Scientist: Which surface does the binder cover on this bacterial DinB family protein? Here are the target and the 64-residue starting minibinder.

Target: MIETVKRSITSQYEAGLCTIYYCVARCPDALWNSRVAKYPFCQAAFHALFYADYYLSPEPDAFRTQPFHLAHAAFFGDYEQLEDREPVGVYEKLAIQAYVRFCRDKAIETLAAETAEDLEAKTKFNRKDFSRLEAHIYNIRHLQHHSAQLSLRLRLDSDVDTPWIGAGWREPGVGK

Starting binder: KKYTIEDLFDVYEAFAEENFGDPKFAYTDDGNEYANSPEGKKKLQAYLDKHTGLDVDFFLWATS

Folding the sequences together gives this model.
């Protein structure tokens, strides 16, 4: 039972992340920093990944000390250094795609390591009274919420489609 | 001042404490509904103008 739950949660994290990966890959250059839906496409993609990464952490304090974050301080610094301003960076597609793959690896490693007791315990993100399990479901919903908005922006603004990813990860260039 | 996402959550909690006497109200369904209402956005924007300078629509998006 626990292994089926962990595999199912991992597979759904992967599906949401894979969806964003295709949205990023297929976004025309003209739309990449466009405020078509109030927020730049690239920053909306970052926002979705940022929160997926944040809530995958065991607790808030673990988030910024990760090697990926230390290696990309300017990337995270633009998003989180809100000096009376919104973020101003235009994030490179390759950097966003690398972040997607980091988030995927983190989801796999996190669920592989978590026990039934970990999943039943209250989340250390004290914003709602969730178990860790429900926090993962909430996190996947949030991720899919933003990936669906990105997919819709592509359809409406450029008549671009992305593949439907129902579970797991589908490597680019394999899909039909 | 540079704000992390945790700093923005602290601002949201301070707003909820000032207006409802409970910082955790910020994360309830009623608190979120109020903050996104026309009246709530007006009050939250006034609070943000005093404490950050951020636009209320960006603040609500960044913290959600």
């Amino acid at each position: 039972m626990i292994e089926t739950v962990k595999r199912s949660i991992t597979s759904q994290y992967e599906a949401g992340l894979c969806t964003i990966y295709y949205c990023v890959a297929r976004c025309p250059d003209a739309l990449w920093n466009s405020r078509v839906a109030k927020y730049p496409f690239c920053q909306a993609a970052f926002h979705a990944l940022f929160y997926a990464d944040y809530y995958l952490s065991p607790e808030p304090d673990a988030f910024r000390t990760q090697p990926f974050h230390l290696a990309h301080a300017a990337f995270f610094g633009d998003y989180e250094q809100l000096e009376d301003r919104e973020p101003v960076g235009v994030y490179e597609k390759l950097a966003i795609q690398a972040y997607v793959r980091f988030c995927r690896d983190k989801a796999i490693e996190t669920l592989a390591a978590e026990t039934a007791e970990d999943l039943e315990a209250k989340t250390k993100f004290n914003r709602k009274d969730f178990s860790r399990l429900e926090a993962h479901i909430y996190n996947i919903r949030h991720l899919q919420h933003h990936s669906a908005q990105l997919s819709l922006r592509l359809r409406l603004d450029s008549d671009v489609d992305t593949p439907w990813i129902g579970a797991g990860w589908r490597e680019p260039g394999v899909g039909k | 001042k540079k704000y992390t996402i945790e700093d923005l959550f602290d601002v949201y909690e301070a707003f909820a404490e000032e207006n409802f006497g409970d910082p955790k109200f910020a994360y309830t369904d009623d608190g979120n509904e109020y903050a996104n209402s026309p009246e709530g956005k007006k009050k939250l924007q006034a609070y943000l103008d005093k404490h950050t300078g951020l636009d209320v629509d960006f603040f609500l998006w960044a913290t959600s």

Colleague: It covers the target's helical face around H47, F50, Y51 and Y54, the stretch from E80 to P87, and loop residues Y39 and R127. All structures and binding outcomes here come from computation, not measurement. Each variant is compared with the baseline, the best design so far.

Scientist: What do the binder changes K2→R, F9→Y and T63→L do together?

Colleague: They are expected to leave affinity about the same. R2 keeps the salt bridge to target E83, and position 63 still only grazes target Y51. Y9 retains target R127 but loses packing against Y51 and Y54, with no evident net cost.

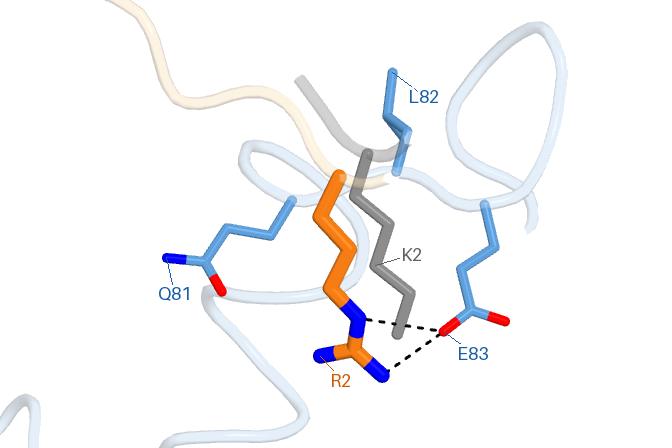
K2→R near target Q81 and E83, with the old side chain gray, the new one orange and target residues blue. Dashes in these pictures mark polar contacts in a single prediction; only those that persist from model to model count as bonds in the text.

Scientist: And T4→S, in the binder's opening loop?

Colleague: No real difference is expected. Removing the methyl group trades packing on target R64 and E80 for hydrogen bonds to both. The starting design remains the baseline.

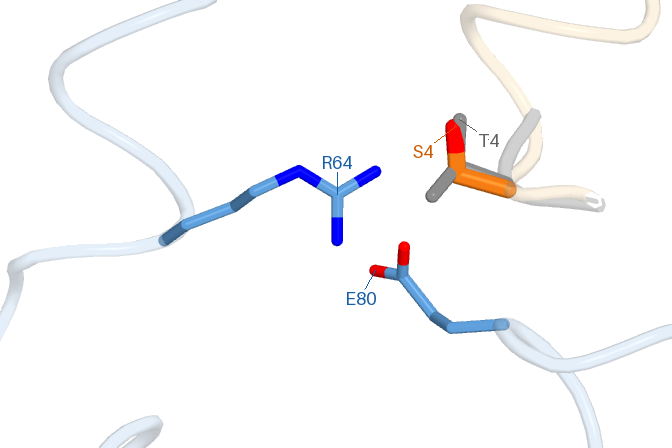
T4→S near target R64 and E80.

Scientist: What about E6→D, in the first helix?

Colleague: That is expected to enhance affinity, and it becomes the baseline. The shorter acid keeps its hydrogen bond to target Y54 and salt bridge to R64, adds a bridge to R127, and no longer crowds the negative E80. Better charge placement may explain the gain here.

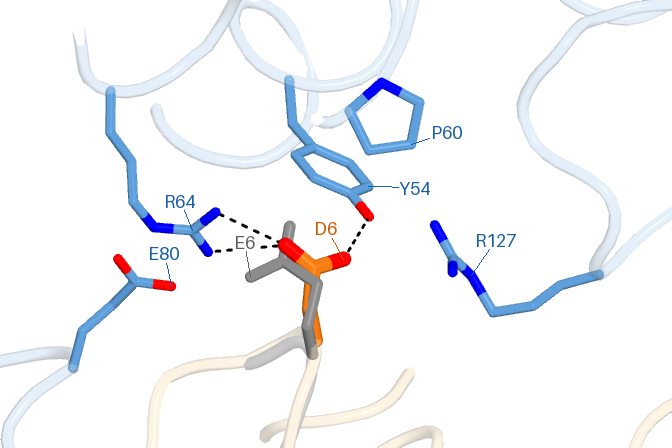
E6→D near target Y54, R64, E80 and R127.

Scientist: Suppose we combine I5→K, Y27→W and A62→R.

Colleague: The combination is expected to hurt badly, and no reliable bound arrangement emerges. Binder I5 had rested against target F50, Y51 and Y79, while A62 lay beside Y51. Positive charges may suit that aromatic patch poorly, though no single change can be blamed.

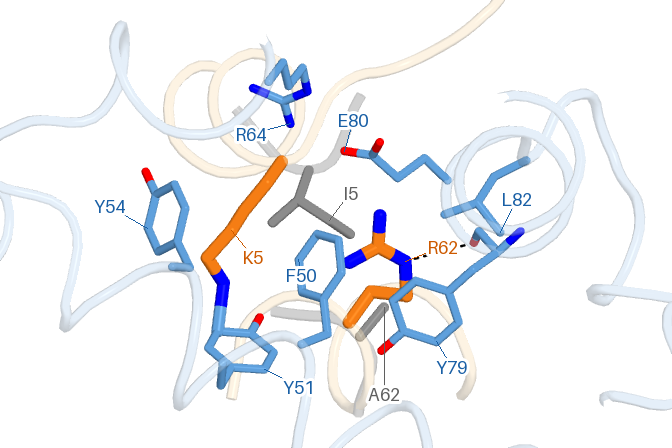
I5→K and A62→R near target F50, Y51 and Y79.

Scientist: How about Y27→W with L54→F and A62→L?

Colleague: These are expected to help, and all three carry forward. W27 still lies against target R127, and F54 against target L82, D84 and R85. In the binder's last helix, L62 keeps the backbone hydrogen bond to target Y51 and adds packing on Y79 and L82. More nonpolar contact plausibly contributes, but the credit is shared.

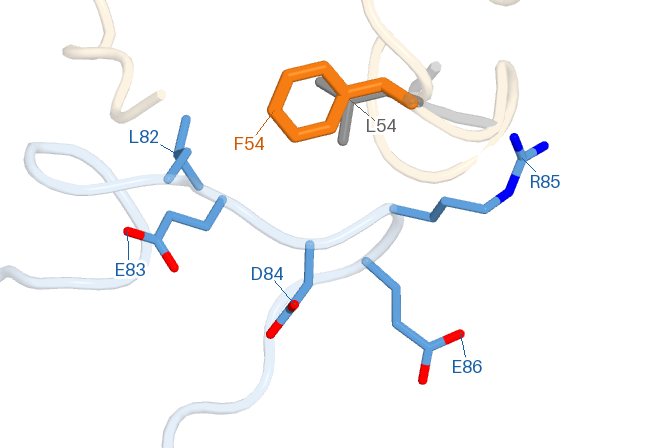
L54→F near target L82, D84 and R85.

Scientist: Next door in that helix, what does W61→M do?

Colleague: Affinity is expected to hold steady. Methionine loses target A44 and H146 but still covers Y39 and H47, which may be enough. The baseline keeps W61.

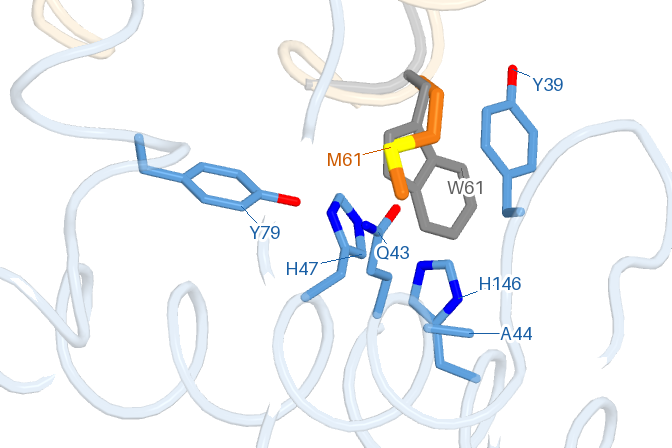
W61→M near target Y39, A44, H47 and H146.

Scientist: And reversing a first-helix charge with E13→K?

Colleague: It is expected to neither help nor hurt. The salt bridge to target R127 disappears and lysine finds no lasting partner, so that bridge seems dispensable.

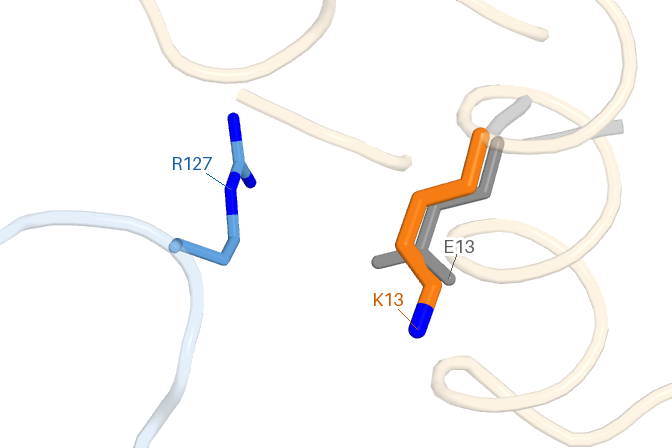
E13→K near target R127.

Scientist: What happens with Q45→Y, D55→Y and L62→F?

Colleague: A large reduction in affinity is expected. Y45 makes no stable contact, and F62 adds packing on target P87. Y55 rests on target R85 and E86 but gives up a salt bridge to K38 and a backbone hydrogen bond to R85. Those losses could matter, although the changes aren't separated.

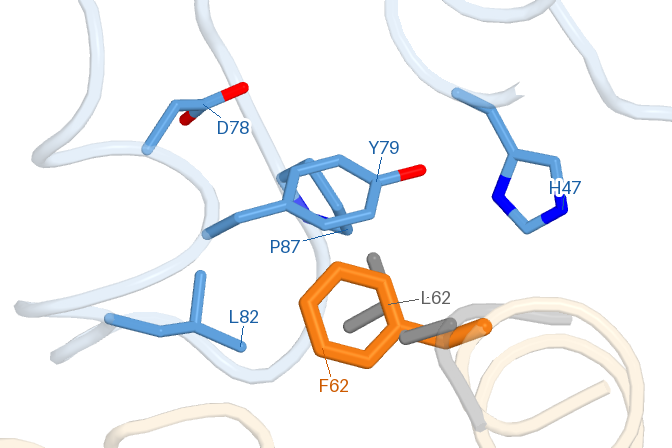
L62→F near target Y79, L82 and P87.

Scientist: Take K2→R with W61→F.

Colleague: The pair is expected to have little effect. R2 gains a hydrogen bond to target Q81 and a salt bridge to E83. F61 loses target H146 but still covers Y39, A44 and H47, so a smaller ring appears tolerable.

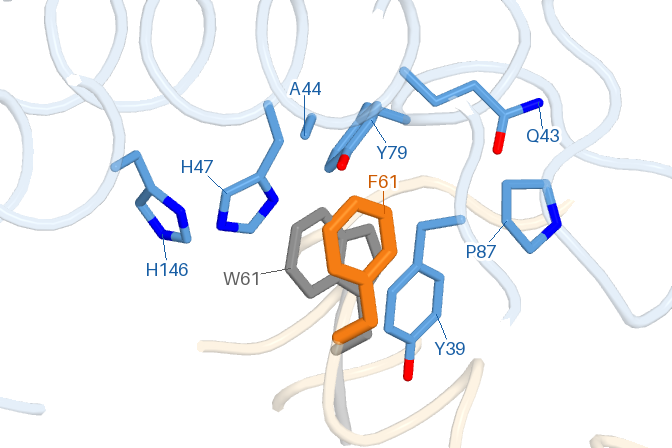
W61→F near target Y39, A44, H47 and H146.

Scientist: What if we revert with D6→E, W27→Y and L62→A?

Colleague: That is expected to hurt. E6 again approaches the like charge of target E80, Y27 still meets target R127, and A62 loses the packing on target Y79 and L82. Either the repulsion or the lost packing could contribute.

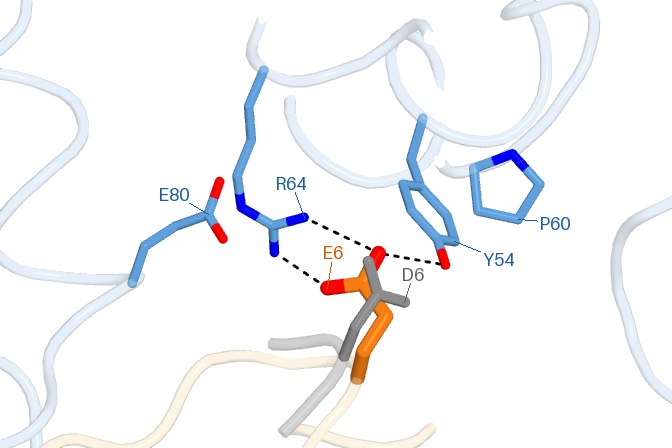
D6→E near target Y54, R64 and E80.

Scientist: What does T4→Y do?

Colleague: It is expected to reduce affinity. Threonine makes only glancing contact in this baseline, whereas tyrosine presses on target R64, E80 and Q81. Meanwhile, binder Y3 and I5 lose backbone hydrogen bonds to target L82 and Y79, respectively. The ring may push the neighbouring backbone out of place.

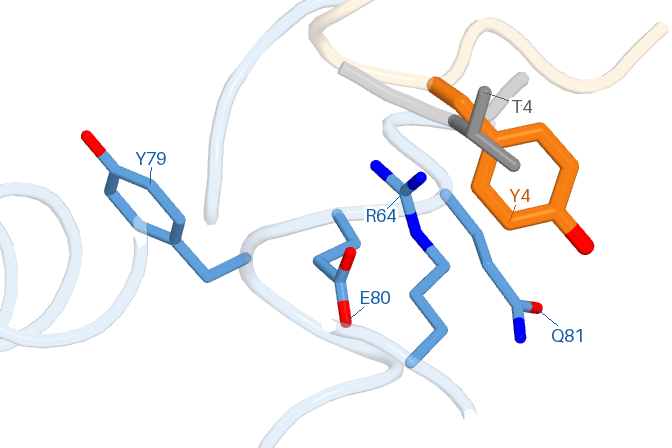
T4→Y near target R64, E80 and Q81.

Scientist: And F9→Y by itself?

Colleague: On this baseline, it is expected to hurt. Tyrosine hydrogen-bonds to target Y51 and stays against Y54, but loses packing on Y51 and R127. Both tyrosine variants lose packing, suggesting the hydroxyl disturbs the fit, though the earlier combination showed no net penalty.

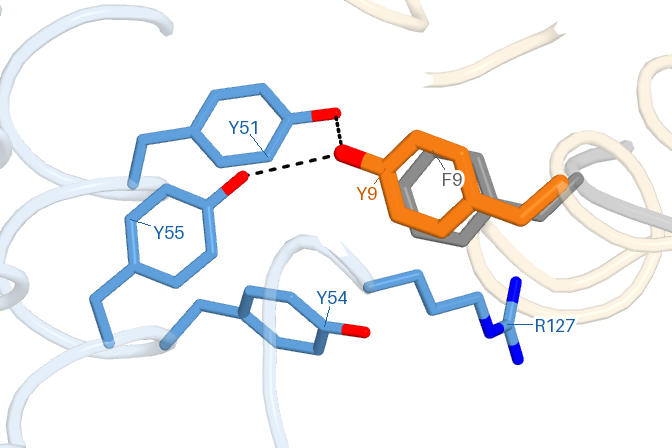
F9→Y near target Y51, Y54 and R127.

Scientist: Consider Y3→H, F54→W and D55→M.

Colleague: Together they are expected to reduce affinity sharply. H3 loses backbone hydrogen bonds to target Q81 and L82, W54 loses target R85, and M55 drops both the bridge to target K38 and the backbone bond to R85. Both variants replacing D55 fare badly, which hints at its importance without isolating it.

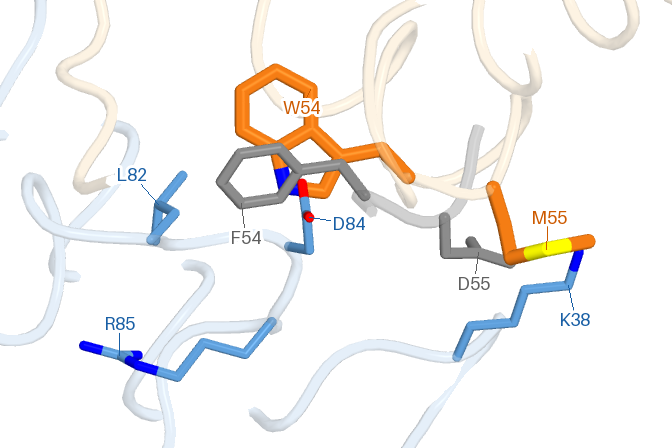
F54→W and D55→M near target K38, L82 and R85.

Scientist: How does F54→N fare in that binder loop?

Colleague: Affinity is expected to fall. Phenylalanine lies across target L82, D84 and R85, which asparagine scarcely reaches. A small polar group probably cannot replace that broad nonpolar surface.

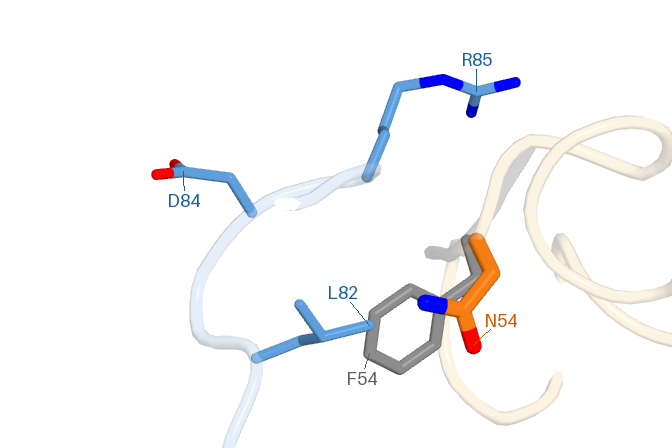
F54→N near target L82, D84 and R85.

Scientist: What about T4→Y paired with W27→N?

Colleague: This variant is expected to hurt. N27 still contacts target R127. Y4 gains packing on target R64 and E80 and a backbone bond to E80, but the backbone bonds to target L82 and Y79 vanish again. That fits the earlier tyrosine result, leaving N27's share unclear.

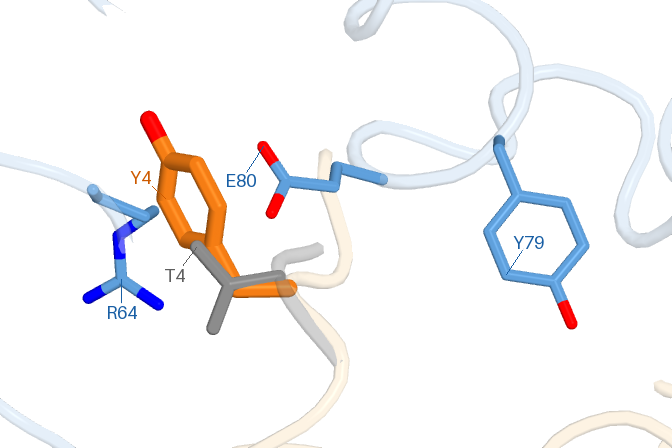
T4→Y near target R64, Y79 and E80.

Scientist: And I5→F, at the start of the first helix?

Colleague: Essentially unchanged affinity is expected. Beyond target F50 and Y54, the ring reaches Y51, F63, Y79 and E80, while binder D6 loses its hydrogen bond to target Y54. Gains and losses may cancel, and I5 stays.

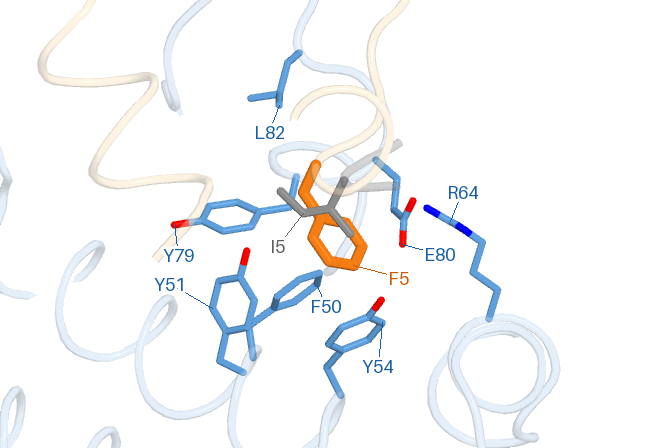
I5→F near target F50, Y51, Y54 and Y79.

Scientist: What does F58→W do in the last helix?

Colleague: It is expected to enhance affinity and joins the baseline. Tryptophan keeps the contacts with target Y39, E86 and P87 and extends to K38, P40 and Q43. Its larger ring probably fills the space between these two target loops more fully.

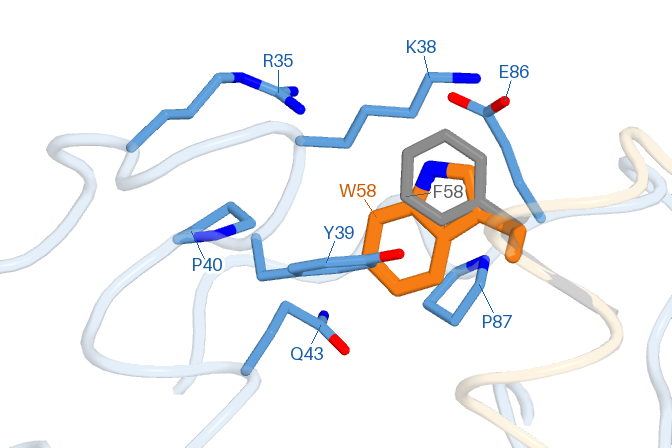
F58→W near target K38, Y39, P40 and P87.

Scientist: And G53→D with W61→S?

Colleague: They are expected to hurt severely. D53, in a binder loop, gains packing on target R85. S61 keeps only target Y39, losing A44, H47, H146 and a hydrogen bond to Y79. Since methionine and phenylalanine are tolerated, lost bulk is a plausible cause, but replacing the flexible glycine could also matter.

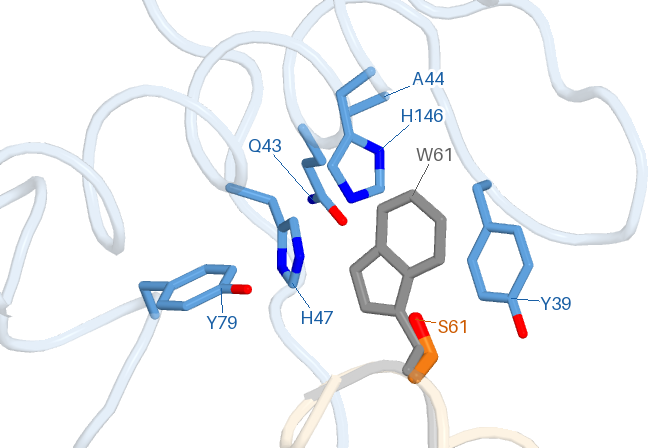
W61→S near target Y39, A44, H47 and H146.

Scientist: What about T4→S together with D6→E?

Colleague: The pair is expected to help, and both changes are kept. S4 rests on target E80 as threonine did. E6 retains the hydrogen bond to target Y54 and the bridge to R127 but loses the bridge to R64, while binder T52 gains a backbone bond to target R85. These contacts don't clearly explain the gain. Serine was neutral earlier and aspartate beat glutamate, so the preference seems to depend on context.

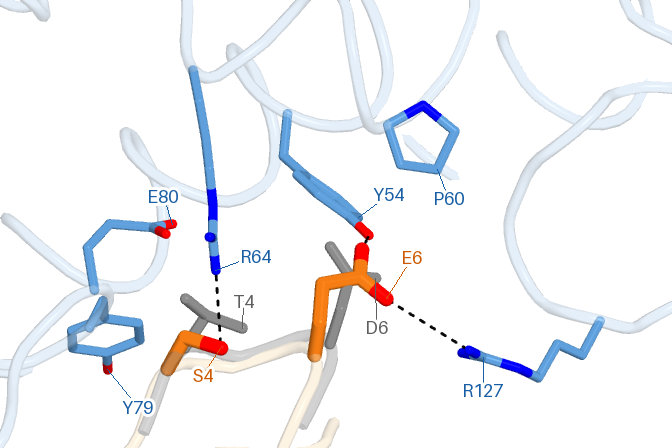
D6→E and T4→S near target Y54, R64, E80 and R127.

Scientist: Which design is best overall?

Colleague: That last variant, carrying T4→S, Y27→W, L54→F, F58→W and A62→L, with the original E6 restored. Its modelled interface is confident, and its expected affinity is far above the start's.

Final binder: KKYSIEDLFDVYEAFAEENFGDPKFAWTDDGNEYANSPEGKKKLQAYLDKHTGFDVDWFLWLTS

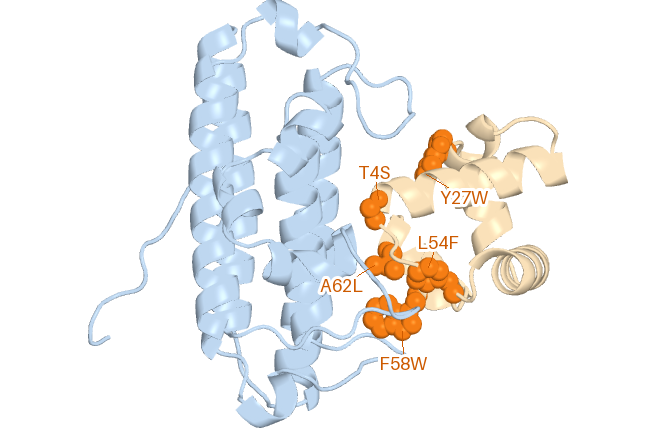
The final complex, with the target pale blue, the binder pale orange and side chains differing from the start as orange spheres.

Scientist: So what does this target want from a binder?

Colleague: The predictions favor nonpolar contact, framed by backbone bonds and a few acids. Binder position 5 suits isoleucine or phenylalanine against target F50 and Y79, and position 9 phenylalanine against target Y51 and Y54. Phenylalanine at 54 covers target L82 and R85, tryptophan at 58 spans target Y39 and P87, and a bulky nonpolar residue at 61 covers target Y39 and H47. W27 and L62 are favored as part of a group.

They also favor a small residue at binder position 4, either acid at 6 facing target R127, and probably aspartate at 55 facing target K38. They argue against tyrosine at 4 or 9 and asparagine at 54. On the less certain evidence of combined changes, they also disfavor positive charges at 5 and 62, serine at 61, and losing the acid at 55.